# Nanobody mutants against a Zn-dependent hydrolase

The target is a Zn-dependent hydrolase: MTSKSRYQVCERVYAVGGDDITGGGDCCIYLVDCNSELLLIDAGVGRNTGRMMDLIGSLGFNPVSISTLILTHAHIDHIGGAKEVRDRTGCVVIAHRMDLDPIENGGSVTGSDLYGVRYDPVKVDRVIEGRSETFRCGDLDLLCIHTPGHTPGSISILIEVEGEKVLFGQDIHGPFFPELGSDLSLWRSSMHRLLELEADILCEGHFGVYYGKEEVRRYIEGYLTYYS

The starting nanobody, numbered sequentially along its chain: QVQLVETGGGLVQPGGSLRLSCTASGFPFRNSEMNWVRQAPGKGLEWLSSISSQGYYTTYADSVKGRFTISRDNAKNTLYLQMNSLQPDDTAVYFCARSPGLFRPGYFDYWGQGTQVTVSS

This is the structural model for those sequences.
Amino acid sequence: MTSKSRYQVCERVYAVGGDDITGGGDCCIYLVDCNSELLLIDAGVGRNTGRMMDLIGSLGFNPVSISTLILTHAHIDHIGGAKEVRDRTGCVVIAHRMDLDPIENGGSVTGSDLYGVRYDPVKVDRVIEGRSETFRCGDLDLLCIHTPGHTPGSISILIEVEGEKVLFGQDIHGPFFPELGSDLSLWRSSMHRLLELEADILCEGHFGVYYGKEEVRRYIEGYLTYYS
Amino acid sequence: QVQLVETGGGLVQPGGSLRLSCTASGFPFRNSEMNWVRQAPGKGLEWLSSISSQGYYTTYADSVKGRFTISRDNAKNTLYLQMNSLQPDDTAVYFCARSPGLFRPGYFDYWGQGTQVTVSS
């Protein structure tokens, strides 16, 4: 139970990857208990998939019950393990049209060469075309929102668990490199859209978890100010 | 506003020890992977060590492994570097820096001003 407390974000939500969990190079990776199915949000750089799967097992879950993998954007530290996760679990891979090509074909915009990592491309089974789309994982609705700016196809995910809104916001903090497809103006619009959600919990793409509507608001507004 | 302030540098004889501190403000230090980097006179930047956000993982450059120890106290928003068995080629300005999870190796978004360490016989 104490090991679950270290990894548990809230009811049904766990952090199963990241610098302090699976090692350097990985983004934050989140697991959602969808009641006999599992949602995985992002897949790390691809060097620590076995460690992540072992952790999921130690939390009392069966890793092959991952039925859904959502890739928030096409950077190597988020997509690098996706093929291995899909191969091991048979999960449905979801991503946005605007990041589809680098996810399925690789390329310099993934940043794999800068990381010194070979990217194994993965096919996307469900492509989000518009501004939002809802998917079902077990008994949970996954609201996927197109929040471009960090990459053209960045998405954020909102779920509701026991009356609390949990937002998986990906790389709100940036940074922004035009050569990797970043657009600060689109990002600002996306951040205002996220603020309107009034989420109770923010699971950030690299900087962990923020609790309470006011802390979430301050985090997002802080970056809007920082990049103003 | 973001600040990283290094202290604890100074003059030390070969074989001596120093403990550097880096006090952070203006960002969620407890959620950030942190690093020590140095720049010797006339040289480029050399990465020395990283520590994960809660301290469960540390890594070291071969040049300092076994002699330097990175640690952190998240309650005090402070990063530390314990440096033992110092030699003249450890003379440098020492910086603390935050990893933003970027693609470019050695890229850090927040930097301190640095503290001078001089090892002289």
């Amino acid at each position: 139970m104490t090991s679950k407390s270290r990894y548990q974000v809230c009811e049904r939500v766990y952090a199963v990857g990241g610098d302090d969990i699976t090692g350097g190079g990985d983004c934050c990776i989140y697991l959602v208990d969808c009641n006999s199915e599992l949602l995985l949000i992002d897949a790390g750089v691809g060097r620590n998939t076995g460690r992540m799967m072992d952790l999921i097992g130690s939390l009392g879950f069966n890793p092959v019950s991952i039925s859904t993998l959502i890739l928030t954007h096409a950077h190597i530290d988020h997509i690098g393990g996706a093929k291995e996760v899909r191969d091991r679990t048979g999960c449905v891979v979801i991503a946005h049209r605007m990041d589809l090509d680098p996810i399925e074909n690789g390329g310099s915009v993934t940043g794999s060469d800068l990381y010194g990592v070979r990217y194994d491309p993965v096919k996307v089974d469900r492509v989000i075309e518009g501004r939002s789309e809802t998917f079902r994982c077990g008994d949970l609705d996954l609201l996927c929102i197109h929040t471009p700016g960090h990459t053209p196809g960045s998405i954020s995910i909102l779920i509701e668990v026991e009356g609390e809104k949990v937002l998986f916001g990906q790389d709100i903090h940036g940074p922004f490199f035009p050569e990797l497809g970043s657009d600060l103006s689109l990002w600002r619009s996306s951040m205002h859209r996220l603020l309107e959600l009034e989420a109770d919990i923010l699971c950030e793409g690299h900087f962990g978890v923020y609790y309470g509507k006011e802390e979430v608001r301050r985090y997002i507004e802080g970056y809007l100010t920082y990049y103003s | 506003q973001v600040q990283l302030v290094e202290t604890g540098g100074g003059l030390v004889q070969p074989g001596g020890s120093l403990r550097l501190s880096c006090t952070a403000s203006g960002f969620p230090f407890r959620n950030s992977e942190m690093n020590w980097v140095r720049q010797a006179p006339g040289k480029g930047l050399e990465w020395l060590s990283s520590i994960s956000s809660q301290g469960y993982y540390t890594t070291y450059a071969d040049s300092v492994k076994g002699r330097f120890t990175i640690s952190r106290d998240n309650a005090k928003n402070t990063l530390y570097l314990q440096m033992n068995s110092l030699q003249p080629d450890d003379t440098a300005v020492y910086f603390c820096a935050r990893s933003p999870g970027l693609f470019r190796p050695g890229y850090f978004d927040y930097w301190g001003q640095g503290t001078q360490v001089t090892v002289s016989s």

All structures and outcomes here are computed predictions, not laboratory measurements.

## The CDR2 turn and CDR3 tip

Mutant 1. Does Y56S impair predicted binding to the target?

Result: No, it improves predicted binding, and this mutant becomes the current lead. In CDR2, Y56 lies against target R6 and D20. Serine keeps the backbone hydrogen bond to D20 and adds one through its hydroxyl, suggesting that a small donor suits this carboxylate. The binder's neighbouring Y57 also gains contacts with target T22 and R51.

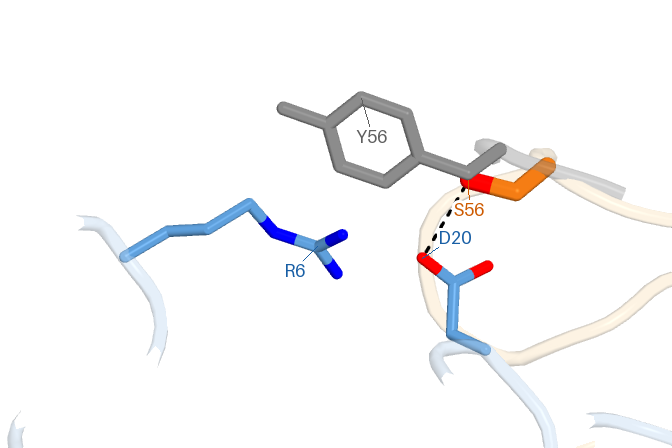
Y56S, with the old side chain gray, the new one orange, and target R6 and D20 blue. These views use one predicted model apiece and draw its polar contacts as dashes; some don't hold up in repeat predictions, and the text doesn't count them.

Mutant 2. R104P+Y107F: keep or toss, binding-wise?

Result: Either. Predicted binding is about the same, so the lead stays. In CDR3, proline removes a positive charge near target R47, touches target F177 and forms a backbone hydrogen bond to target Y115. F107 keeps the tyrosine's contact with F177 and adds target P175. These apparent gains bring no clear net benefit.

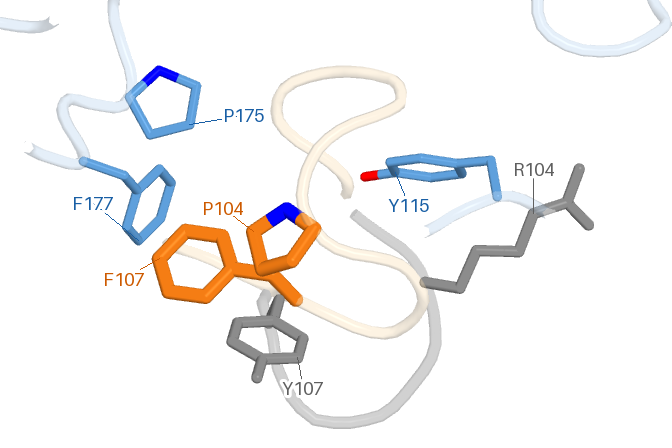
R104P+Y107F near target Y115, P175 and F177, with the old binder laid onto the new pose.

## CDR1 and the target's aromatic residues

Mutant 3. In terms of binding, is N31F an improvement or a regression over the current lead?

Result: A large predicted regression. N31 in CDR1 hydrogen-bonds to target Y210 and the backbone of F207. Phenylalanine rests against both, and target G208, but makes neither bond. The site seems to need the amide's polar contacts more than extra hydrophobic surface.

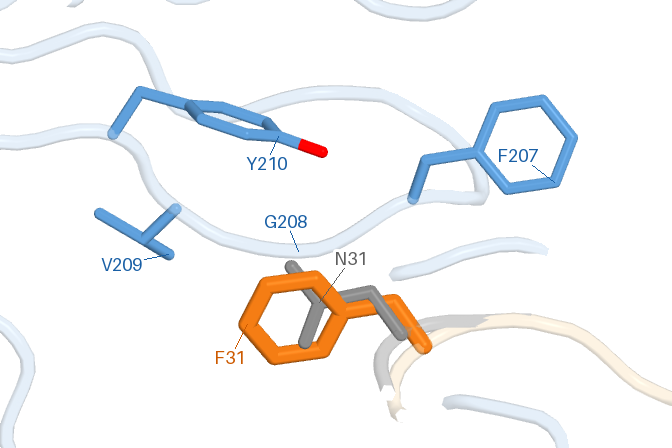
N31F beside target F207, G208 and Y210.

Mutant 4. Is S56Y+Y110I a stronger binder than the current lead?

Result: No, it is predicted to be far weaker. Restoring Y56 gives up the serine's side-chain bond to target D20, while isoleucine loses the contact between CDR3's Y110 and target Y226. Mutant 1 suggests the reversion contributes; the share of Y110I is unknown.

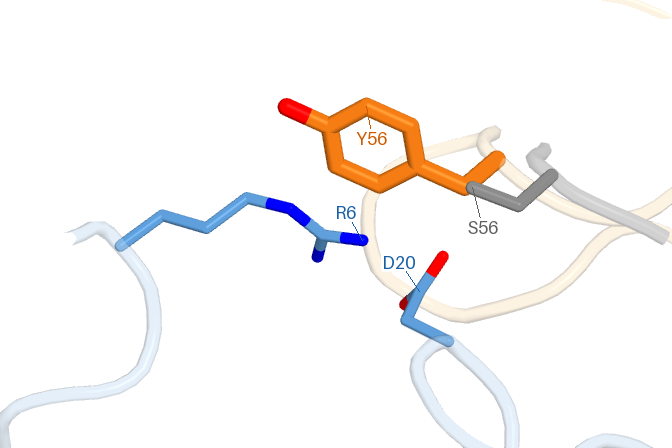
S56Y beside target R6 and D20.

Mutant 5. Does S32M+L102R leave the nanobody binding better or worse than the current lead?

Result: Far worse in the prediction, with no reliable placement on the target. In the lead, S32 in CDR1 grazes target D19 and F207, and L102 in CDR3 sits against target H75 and Y115. Added bulk or a partly buried charge could be responsible, but neither is tested alone.

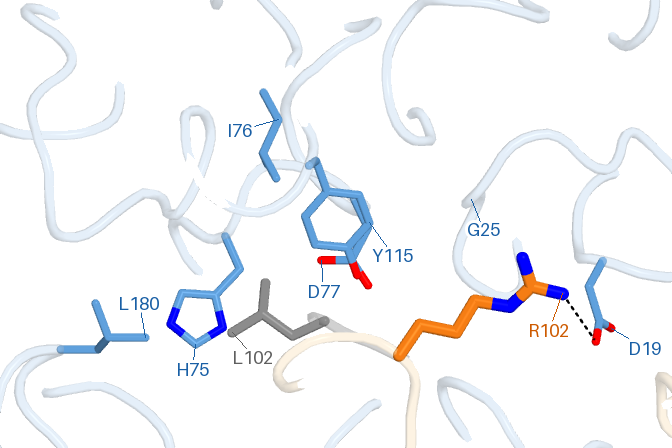
L102R among target H75, D77 and Y115.

## CDR2 along the target's acidic loop

Mutant 6. Will the target be bound less tightly after S53A?

Result: Yes, much less tightly by prediction, and the pose becomes uncertain. The binder's S53 hydrogen-bonds to target D19 through both backbone and side chain. Alanine lacks only the hydroxyl, so that group is probably an anchor.

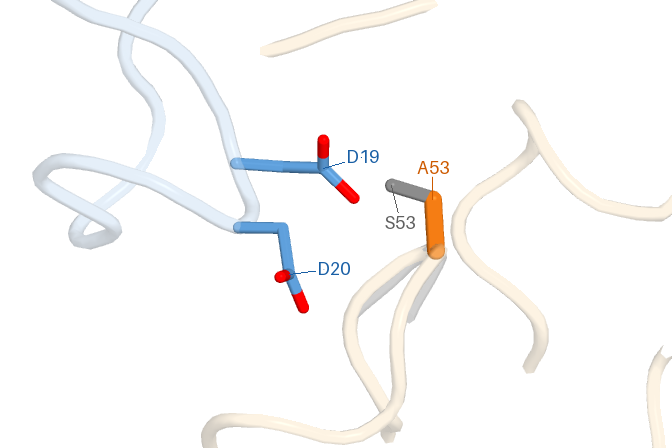
S53A near target D19 and D20, with the mutant laid onto the earlier design's pose.

Mutant 7. Does Y57R impair binding to the target?

Result: Yes, predicted binding is severely impaired, and no dependable pose emerges. The binder's Y57 covers target D20 through G23 and hydrogen-bonds to target R51 and the I21 backbone. Arginine might seem suited to the nearby aspartates, but it removes the ring and may repel R51.

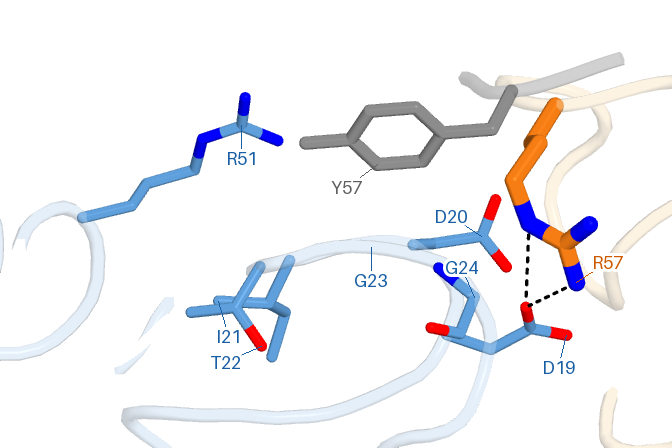
Y57R beside target D20 through G23 and R51.

## CDR3 and the flanking CDR1

Mutant 8. G101T: keep or toss, binding-wise?

Result: Toss; predicted binding worsens sharply. Threonine keeps this CDR3 position's backbone bond to target Y115, hydrogen-bonds to target H173 and touches H206 and F207. However, binder P100 loses its bond to H173, and binder R98 loses target F207 and Y223. The new side chain seems to displace more valuable contacts.

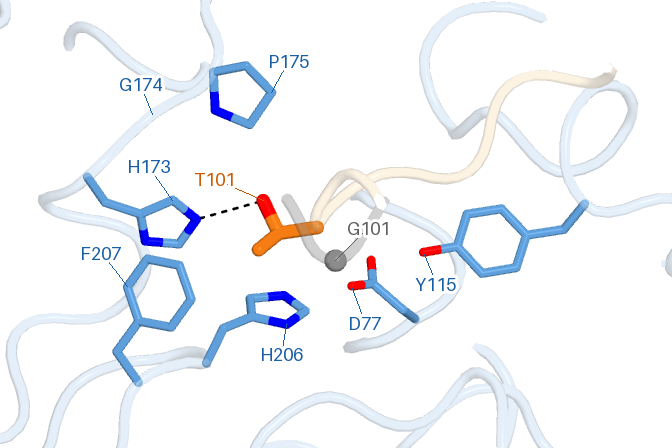
G101T among target Y115, H173, H206 and F207.

Mutant 9. For binding, is N31F+F103L an improvement or a regression over the current lead?

Result: A large predicted regression, without a trustworthy pose. The edits remove the hydrogen-bonding amide of N31 and shrink F103, which meets target L114, P175, F177 and L180. N31F is very damaging alone, so this says little about F103L.

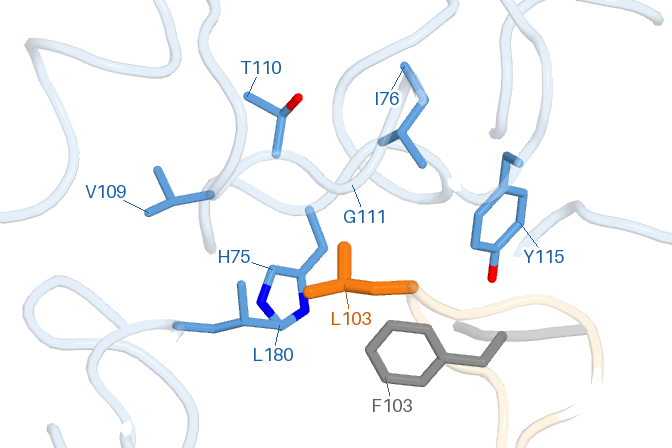
F103L near target H75, Y115 and L180.

Mutant 10. Is R30H+G106L a stronger binder than the current lead?

Result: Yes, it is predicted to be stronger and becomes the current lead. CDR1 position 30 has no stable target contact before or after, whereas L106 in CDR3 reaches target L114, which glycine does not. That hydrophobic contact is a plausible cause, though the edits are not separated and other contacts shift, including a new backbone bond from binder D109 to target Y226.

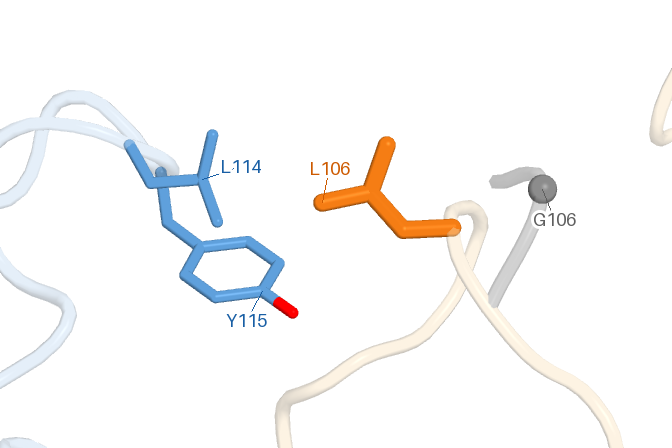
G106L beside target L114 and Y115.

Mutant 11. Does E33Y+F103I leave binding better or worse than in the current lead?

Result: Far worse, as computed, with no credible pose. E33 in CDR1 sits near the like-charged target D19, and F103 contacts target P175, F177 and L180. Any relief of repulsion may be outweighed by tyrosine's bulk or isoleucine's branching close to the backbone.

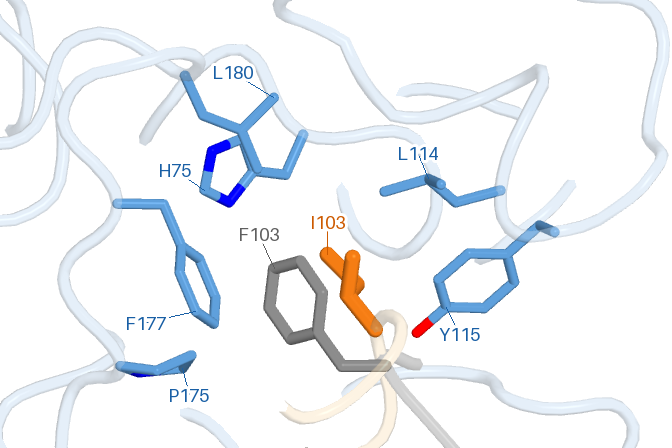
F103I near target P175, F177 and L180.

## Loop shape in CDR2 and CDR3

Mutant 12. Will the target be bound less tightly after Q54N+L106I?

Result: Yes, far weaker binding is expected. Both residues keep their partners, target D20 for position 54 and target L114 for 106. Yet binder G55 and S56 lose their hydrogen bonds to D20, while S53 gains one. The CDR2 turn appears to shift, though neither edit can be blamed alone.

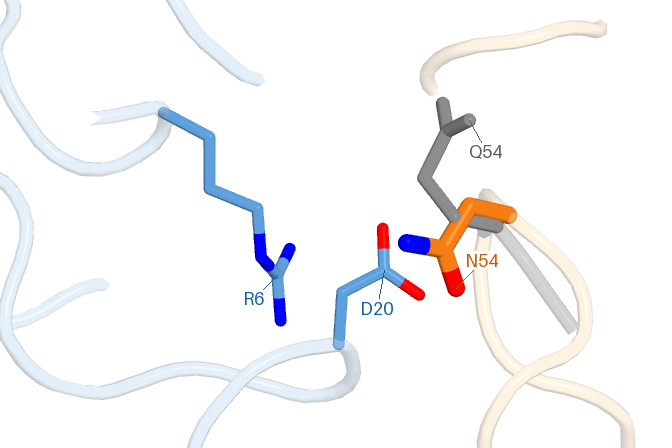
Q54N beside target R6 and D20.

Mutant 13. Does S99G impair binding to the target?

Result: Yes, modelled binding is greatly impaired. S99 in CDR3 only brushes target F207, and glycine makes no lasting contact. The binder's adjacent P100, however, loses its hold on target H173 and P175. Glycine's flexibility may unsettle the loop.

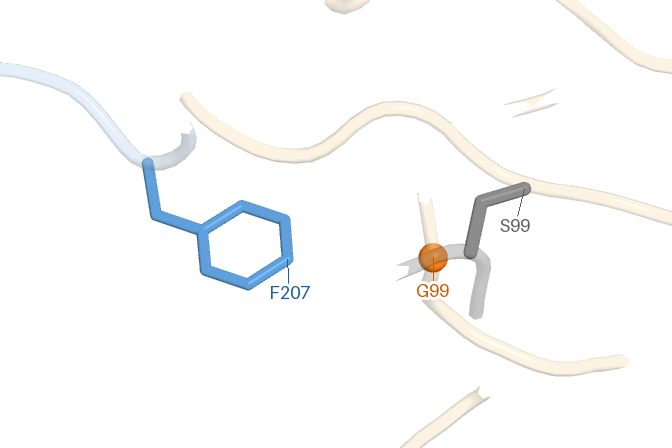
S99G near target F207.

Mutant 14. G101E: keep or toss, binding-wise?

Result: Toss; predicted binding falls steeply, and the pose is unresolved. In the current lead, G101 just skims target H206. Together with G101T, this suggests there is little room for a side chain.

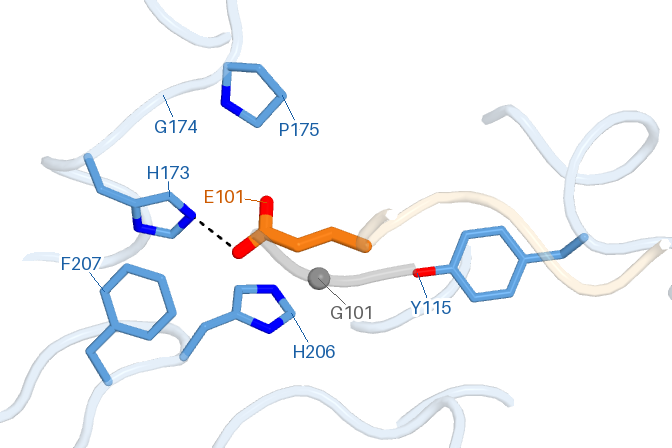
G101E among target H173, H206 and F207.

Mutant 15. In binding terms, is L102M+F103L an improvement or a regression over the current lead?

Result: A predicted improvement, and both CDR3 edits are kept. M102 retains target Y115 but loses D77; L103 retains target F177 and L180 and trades P175 for H75. Binder R104 gains contact with F177 and a salt bridge to target E179. The pair may seat the loop better, but neither earns the credit alone.

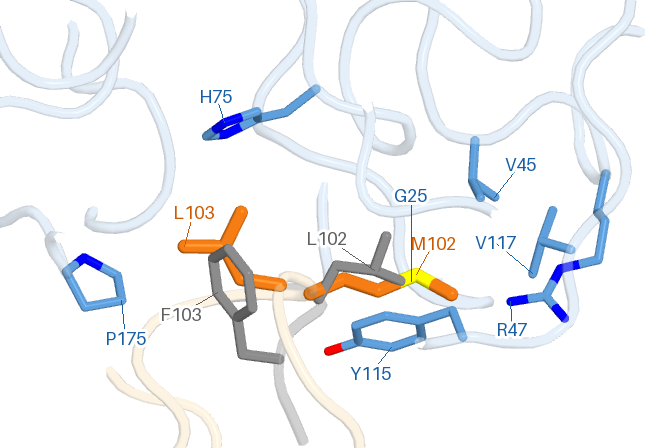
L102M+F103L near target H75, Y115 and P175.

## What this target wants

The best design carries R30H+Y56S+L102M+F103L+G106L and is predicted to bind far better than the start: QVQLVETGGGLVQPGGSLRLSCTASGFPFHNSEMNWVRQAPGKGLEWLSSISSQGSYTTYADSVKGRFTISRDNAKNTLYLQMNSLQPDDTAVYFCARSPGMLRPLYFDYWGQGTQVTVSS

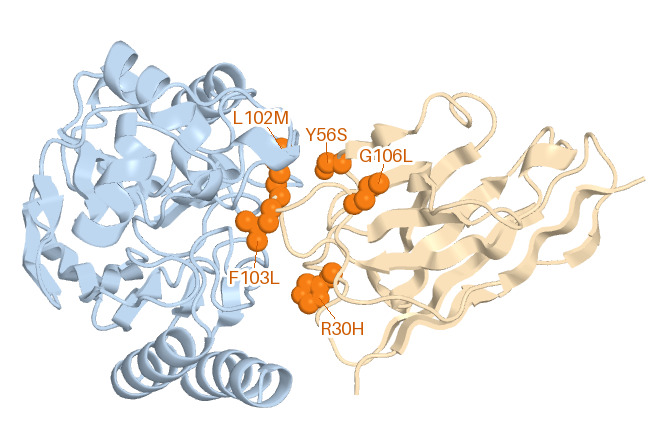
The final complex, target pale blue and binder pale orange, with side chains that differ from the start as orange spheres.

The predictions favor a CDR2 that surrounds target D19 and D20 with hydrogen bonds, using serines at 52, 53 and 56 and the backbone of Q54 and G55, with the Y57 ring alongside. In CDR1, they favor the N31 amide against target F207 and Y210.

In CDR3, they favor hydrophobic side chains: M102 at target Y115, L103 at target F177 and L180, and probably leucine at 106. Binder S99 and G101 appear to preserve the shape that holds P100 against target H173. R98 and Y110 meet target Y223 and Y226, though neither is tested alone.

The predictions argue against removing the polar groups at binder positions 31 and 53, placing arginine at 57, loosening 99 or enlarging 101. A new contact can cost more than it adds when neighbouring residues lose theirs.